# Nanobody substitutions on an acidic helix face of RidA

An aspartate sits in the middle of an exposed helix face on the enamine deaminase RidA from Actinomycetes, with acidic neighbours on either side and small or nonpolar residues between them. This face and the adjoining loops form the site for a 124-residue nanobody. Structures and outcomes here are all computed, so any statement about binding rests on a predicted interface and not on measurement.

Target, possibly one domain of the protein: MSITKAGRVTAPGAPGIHLASAHGGLASACLTAPDKSLDVEGQSRQILETIDDLLAEVGGDPRQIVMAQVWLLSIDDAEDFARAWNDWLGDRPVPALSVVQASAASRSSQVEIRAYAATLR

Starting nanobody: DVQLVESGGGLVQPGGSLRLSCAYSGSTDFVRAVDWYRQAPGKERELVAGILFFRFLDADSTNYADSVKGRFTISRDSAKNTVYLQMNSLKPEDTAVYYCNARLLVRGEIYNYWGQGTQVTVSS

Computed backbone of the complex, before any changes:
Amino acid sequence: MSITKAGRVTAPGAPGIHLASAHGGLASACLTAPDKSLDVEGQSRQILETIDDLLAEVGGDPRQIVMAQVWLLSIDDAEDFARAWNDWLGDRPVPALSVVQASAASRSSQVEIRAYAATLR
Amino acid sequence: DVQLVESGGGLVQPGGSLRLSCAYSGSTDFVRAVDWYRQAPGKERELVAGILFFRFLDADSTNYADSVKGRFTISRDSAKNTVYLQMNSLKPEDTAVYYCNARLLVRGEIYNYWGQGTQVTVSS
């Protein structure tokens, strides 16, 4: 069984990655915001919308999020993140969620989000 | 809701070329991907090529079935809401009805819309 992948990213001096992959009933997507000039709520919305596209591309169901991990540069921004999260989630089943403070590899990133979803039947 | 119209099919000799078009209309802002499928008589519909529209990333992501890599190219013109399939070095095995499919995402819900198809016939 091969691994489905999407969102190939390469850059000098950085590891080559795929933003999303799926295998064995589970899909995952992870990224920081493409537009780093936005505030935390804006970056979070951009990431979450892109996660929907990436999960669907690798066969995941964006309405069946199993869990998400969120890294904020500053935990003081947790409420700004939460507004984007709750709006994006809407009426989807509420997943397990972890929100912590951490520094990402890119100094300009204020938010990084990884979501896991069940695959489409 | 999205409507799709395929065009550009026809009869062509082996080694020839055709360009298929998939024009989509309606709720086009929600379209996140367009795929080309084909179905030969008596066979199952199979994916030929796909293009994923990232709203916030700089480049679209494309993929191809192994049987068409290097011969077919998928592209889009977002101003015209149209996706193209350039088909070069055509073989009799490429004979099929070609369908486009648009994938929409609305609040995480996936919707698929299909065109009616366009016939491609490759024969001498």

Residues are numbered sequentially along each chain, without an antibody numbering scheme. The central aspartate is the target's Asp53, and its helix also carries Gln46, Glu49, Thr50, Asp52, Leu54, Ala56 and Glu57. Each candidate is made from the working design, the best so far, and compared with it.

## G108D

The binder's Gly108, in CDR3, only grazes the target's Asp52, Asp61, Pro62, Arg63 and Arg92. With aspartate here, the candidate comes out behind in the prediction and has no reliable placement. The new carboxylate may be crowded or repelled by the nearby aspartates, or the loop may need the flexibility of glycine.

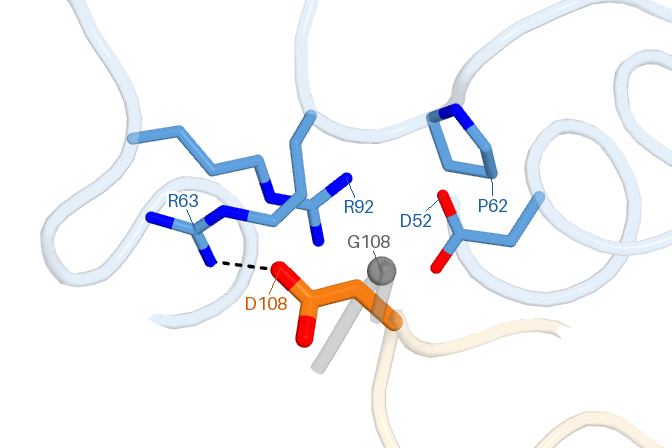
G108D, with the old residue in gray, the new side chain in orange and the target's Asp52, Pro62, Arg63 and Arg92 in blue. Dashes in these pictures mark polar contacts in a single prediction; some don't hold up in repeat predictions, and the text doesn't count them.

## F56P, R103G and L105W

In CDR2, the binder's Phe56 rests against the target's Pro34, Gln46 and Glu49. In CDR3, Arg103 touches Ala56 and forms a salt bridge with Glu57, while Leu105 lies on Asp52 and Asp53. When they become proline, glycine and tryptophan respectively, predicted affinity decreases and the binding geometry becomes uncertain. Losing a ring, losing a charge and adding bulk could each contribute, but their effects cannot be separated.

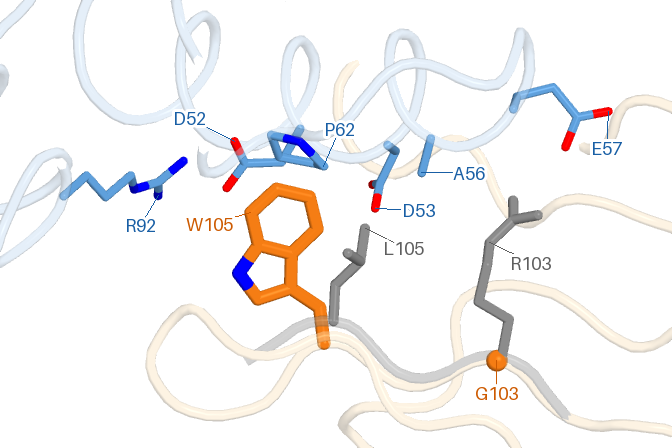
L105W and R103G laid onto the earlier pose, with the target's Asp52, Asp53, Ala56, Glu57, Pro62 and Arg92.

## F56K

This change affects only the binder's Phe56, replacing the ring that covers Pro34, Gln46 and Glu49 with lysine. The modelled interface deteriorates, leaving no trustworthy contacts to inspect. Lysine could in principle pair with Glu49, but a thin, flexible chain is probably a poor substitute for a flat nonpolar surface.

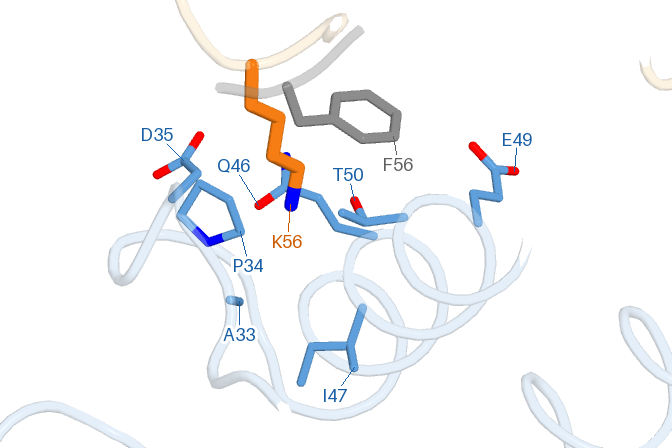
F56K laid onto the earlier pose, near the target's Pro34, Asp35, Gln46, Glu49 and Thr50.

## F56R

Arginine offers both a positive charge and a planar group in place of the same ring, beside the target's Pro34, Gln46 and Glu49. This candidate also comes out behind in the prediction, without a dependable pose. Its guanidinium group is strongly hydrated, which suggests that flatness does not suffice where the position calls for nonpolar packing.

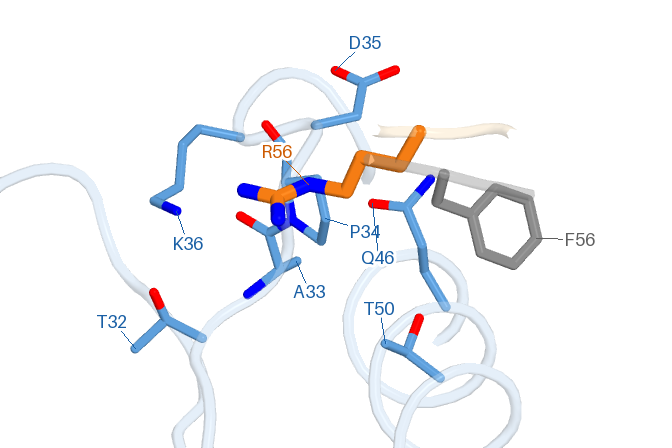
F56R laid onto the earlier pose, near the target's Pro34, Asp35, Lys36, Gln46 and Thr50.

## F56S

Serine puts a small, neutral side chain where the binder's Phe56 meets Pro34 and the start of the helix. Predicted affinity decreases, and the nanobody cannot be placed with confidence. Since serine adds no charge, the simplest explanation covering it, lysine and arginine is the loss of the ring's packing.

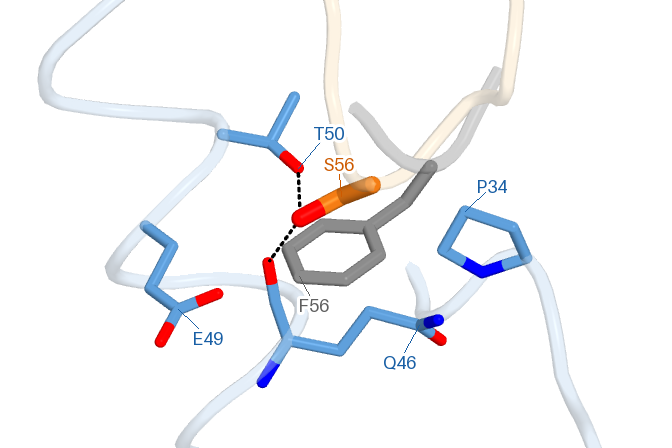
F56S with the target's Pro34, Gln46, Glu49 and Thr50.

## R32Y

The binder's Arg32, in CDR1, lies against the target's Asp53 and forms a salt bridge with it. Tyrosine in its place puts the candidate behind in the prediction, with its orientation unresolved. A phenol can donate a hydrogen bond but cannot balance the aspartate's charge, which is the likely cost.

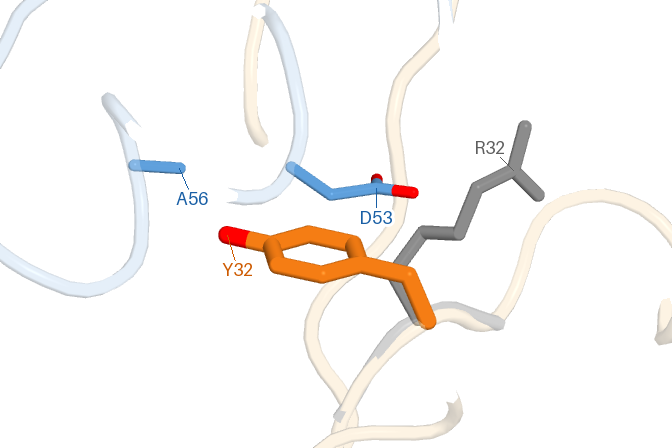
R32Y laid onto the earlier pose, with the target's Asp53 and Ala56.

## R103I

Isoleucine replaces the binder's Arg103, which touches Ala56 and pairs with Glu57 on the target. The modelled interface deteriorates and no convincing pose emerges. A short, branched hydrocarbon might suit the alanine, but it would leave the glutamate without its positive partner. The starting nanobody remains the working design.

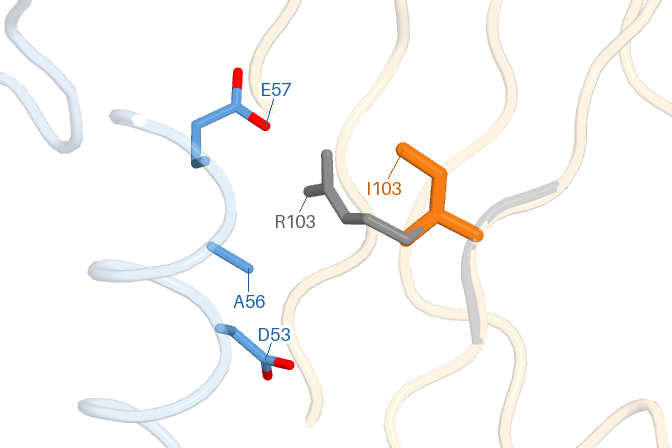
R103I laid onto the earlier pose, with the target's Asp53, Ala56 and Glu57.

## L57F

The binder's Leu57, in CDR2, touches the target's Pro34. With phenylalanine there, predicted affinity increases. The ring keeps the proline contact and also reaches Thr50, so it plausibly buries more surface between that loop and the helix. This candidate becomes the working design.

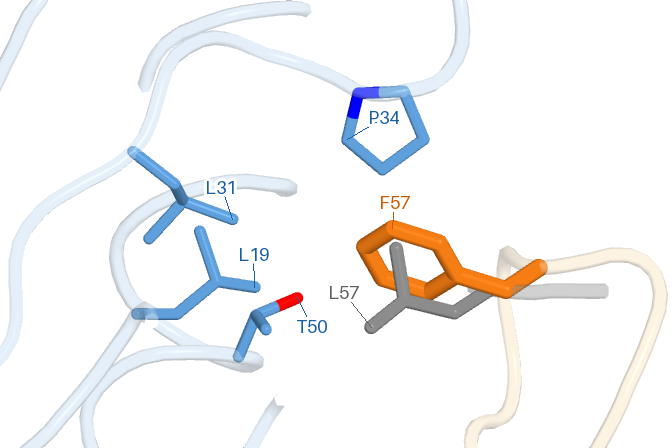
L57F with the target's Leu19, Leu31, Pro34 and Thr50.

## F56H, R103F and L105G

Histidine replaces the binder's Phe56 over Pro34, Gln46 and Glu49, phenylalanine replaces Arg103 beside Ala56 and Glu57, and glycine replaces Leu105 over Asp52 and Asp53. The candidate comes out far behind in the prediction and lacks a credible placement. The earlier single changes at positions 56 and 103 make those two the natural suspects, although no individual change can be blamed here.

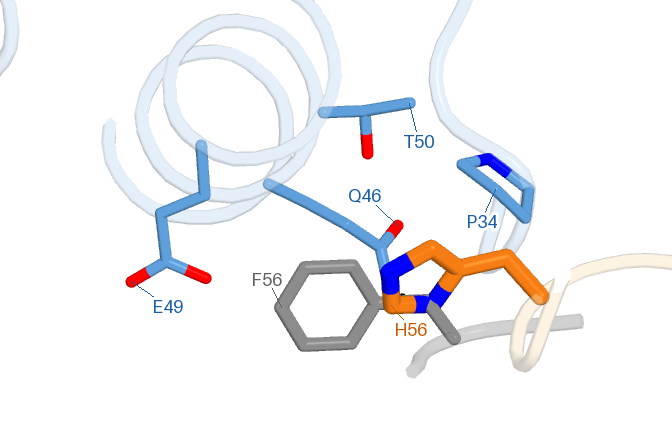
F56H with the target's Pro34, Gln46, Glu49 and Thr50.

## L52F, F54P and F57L

All these changes lie in CDR2. In the working design, the binder's Leu52 touches the target's Asp53 and Glu57, Phe54 touches Gly7 and Leu54, and Phe57 touches Pro34 and Thr50. With phenylalanine at 52, proline at 54 and leucine restored at 57, the modelled interface improves greatly, and the candidate is carried forward.

Phe52 now spans Asp53, Leu54 and Glu57, Pro54 sits on Asp53, and Leu57 rests on Thr50. The binder's Arg55 gains packing against Glu49 and a hydrogen bond from its own backbone to Asp53. Arg32 adds a salt bridge to Glu49, while Phe56 leaves Pro34. The loop appears to settle onto the helix, perhaps with the new ring taking over Leu54 and proline stiffening the backbone. The credit belongs to the combination.

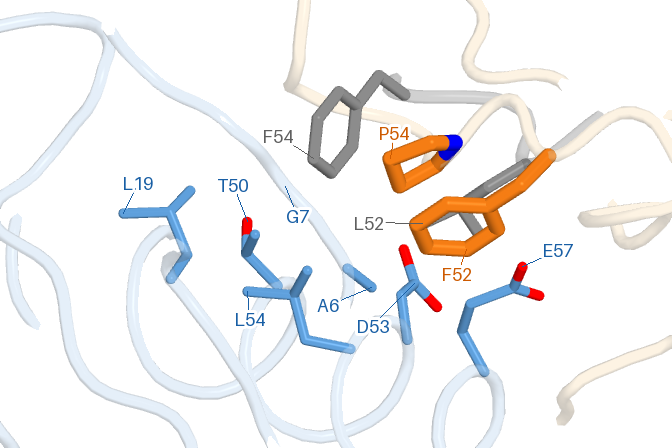
L52F and F54P with the target's Ala6, Gly7, Leu19, Thr50, Asp53, Leu54 and Glu57.

## E109R

The binder's Glu109, in CDR3, lies against the target's Arg63 and forms a salt bridge with it. Reversing the charge leaves predicted affinity about the same, and the working design keeps its glutamate. Arg109 still touches Arg63 despite their like charges. This peripheral pair may be exposed enough for water to screen attraction and repulsion alike.

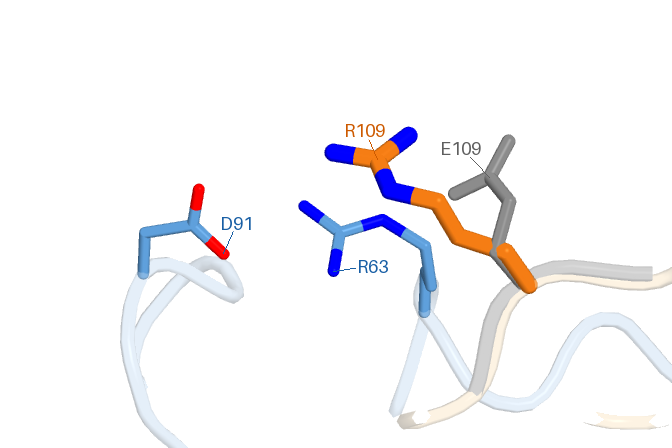
E109R with the target's Arg63 and Asp91.

## F52K

Lysine replaces the binder's Phe52, which covers the target's Asp53, Leu54 and Glu57. Predicted affinity decreases sharply. Lys52 finds no lasting contact and the pose shifts: Pro54 moves from Asp53 to Glu57, Arg32 loses its packing on Asp53 and its bridge to Glu49, and Arg55 pairs with Asp53. Even between acidic residues, the position seems to need a broad nonpolar surface more than a positive charge.

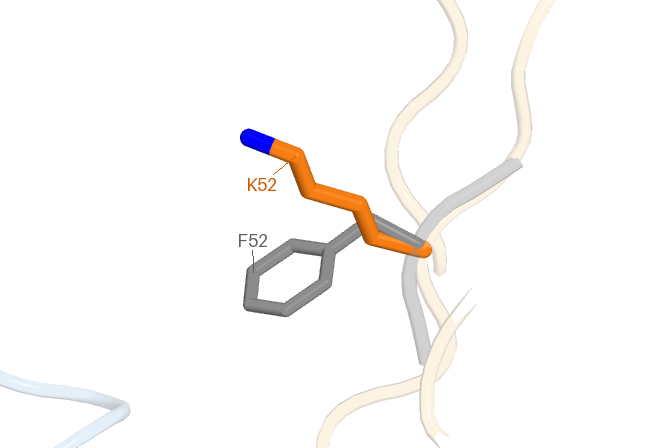
F52K with the earlier binder laid onto the candidate's pose, where no target residue is near enough to be drawn.

## F52L, P54F and L105I

Two changes restore starting residues in place of the binder's Phe52, on Asp53, Leu54 and Glu57, and Pro54, on Asp53. The third puts isoleucine in place of Leu105, on Asp52 and Asp53. The modelled interface deteriorates markedly.

Leu52 reaches only Glu57, Phe54 lies on Thr50 and Leu54, and Ile105 retains only Asp52. Leu57 trades Thr50 for Pro34, and the backbone hydrogen bond from Arg55 to Asp53 disappears. Undoing the CDR2 arrangement is a likely cause, though isoleucine may contribute.

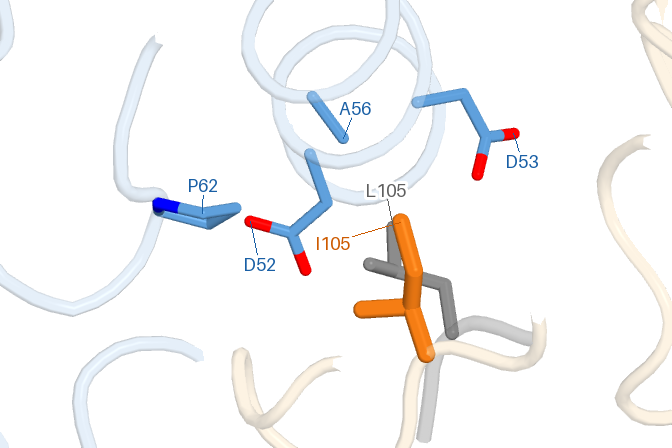
L105I with the target's Asp52, Asp53, Ala56 and Pro62.

## F52P

Proline takes the place of the binder's Phe52 and its contacts with Asp53, Leu54 and Glu57. The candidate comes out well behind in the prediction. The nanobody adopts a different pose, in which Pro52 has no stable hold on the target. As with lysine, the missing aromatic surface probably matters, and proline may also distort the backbone.

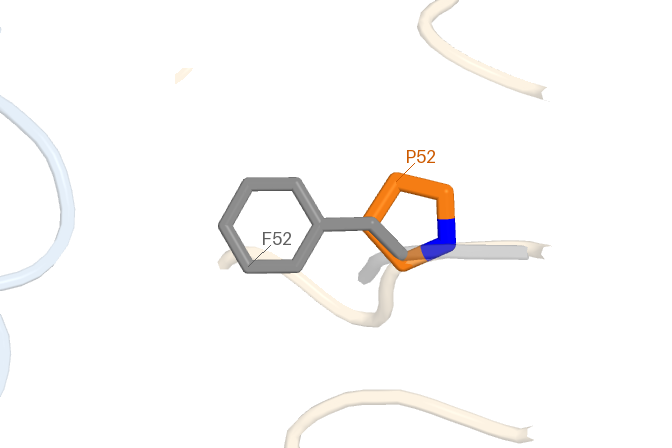
F52P with the earlier binder laid onto the candidate's pose and no target residue within drawing distance.

## L105G

This change, now made alone, removes the side chain of the binder's Leu105 from the target's Asp52 and Asp53. Predicted affinity increases, and the candidate becomes the working design. Gly105 makes no persistent contact and the binder's Ile110 loses its packing on Leu120, so the contacts do not explain the gain. Leucine may have been shielding the carboxylates from water, or glycine may let CDR3 relax.

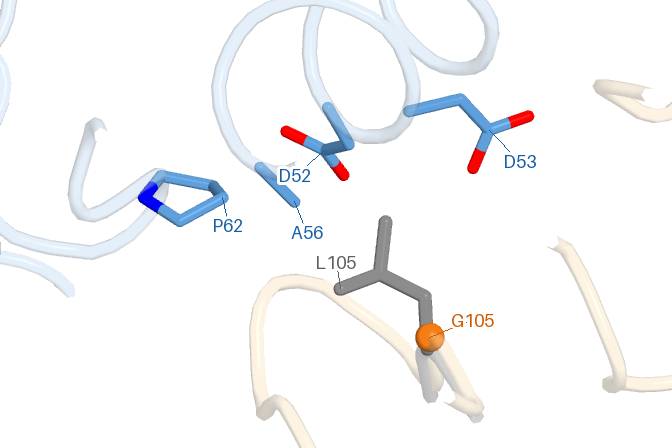
L105G with the target's Asp52, Asp53, Ala56 and Pro62.

## L57Y

Tyrosine replaces the binder's Leu57, which rests on the target's Thr50. The modelled interface deteriorates substantially, and leucine stays. Tyr57 touches Leu19, Leu31, Pro34 and Thr50, while Arg55 gains a salt bridge to Asp53 and a hydrogen bond to the backbone of Glu49. These added contacts do not account for the decline. Since phenylalanine helped earlier, the hydroxyl may be costly to bury in this largely nonpolar patch, or the rearranged CDR2 may accommodate a ring less well.

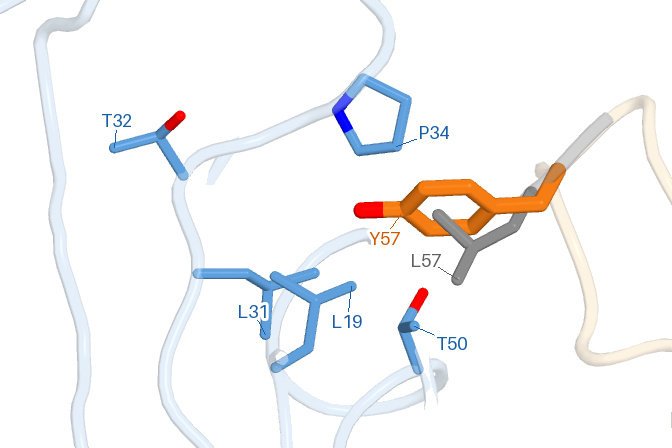
L57Y with the target's Leu19, Leu31, Thr32, Pro34 and Thr50.

## The resulting design and what the site favors

The best design overall carries L52F, F54P and L105G. It comes out far ahead of the starting nanobody in the prediction, and its interface is modelled with confidence.

Final nanobody: DVQLVESGGGLVQPGGSLRLSCAYSGSTDFVRAVDWYRQAPGKERELVAGIFFPRFLDADSTNYADSVKGRFTISRDSAKNTVYLQMNSLKPEDTAVYYCNARLGVRGEIYNYWGQGTQVTVSS

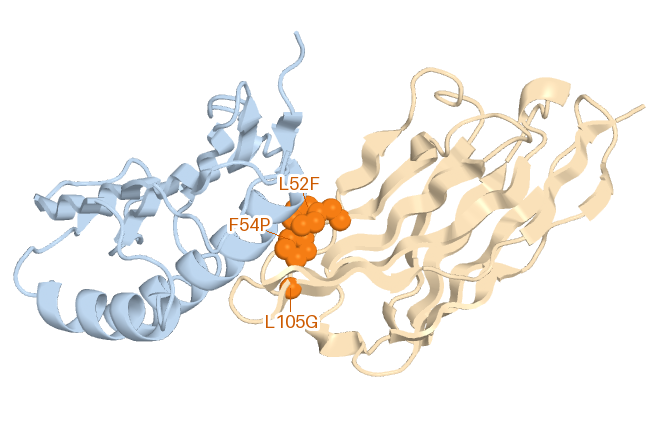
The final complex, with the target in pale blue, the binder in pale orange and the side chains that differ from the start as orange spheres.

The predictions favor a binder that meets the helix's acidic residues with arginines: Arg32 with Asp53, Arg103 with Glu57, and Arg55, which no candidate changes, with Glu49. Between these charges they favor nonpolar packing, from Phe52 across Asp53, Leu54 and Glu57, Phe56 on Gln46 and Glu49, and Leu57 on Thr50. Pro54 is favored in company with Phe52, an arrangement in which the backbone of Arg55 bonds to Asp53.

In CDR3, glycine is preferred to leucine at 105 and to aspartate at 108. Ile110 rests on the target's Ala56 and Pro62, and Arg107 makes hydrogen bonds to Arg63 and the backbone of Asp87, though neither position is varied. The charge at 109 appears to matter little.

The predictions argue against giving up the arginines at 32 and 103, placing lysine or proline at 52, putting charged or small polar residues at 56, and using tyrosine at 57 in the final loop. Although the site is acidic, they favor positive charge only at particular positions, and not at the expense of the aromatic rings that cover the helix.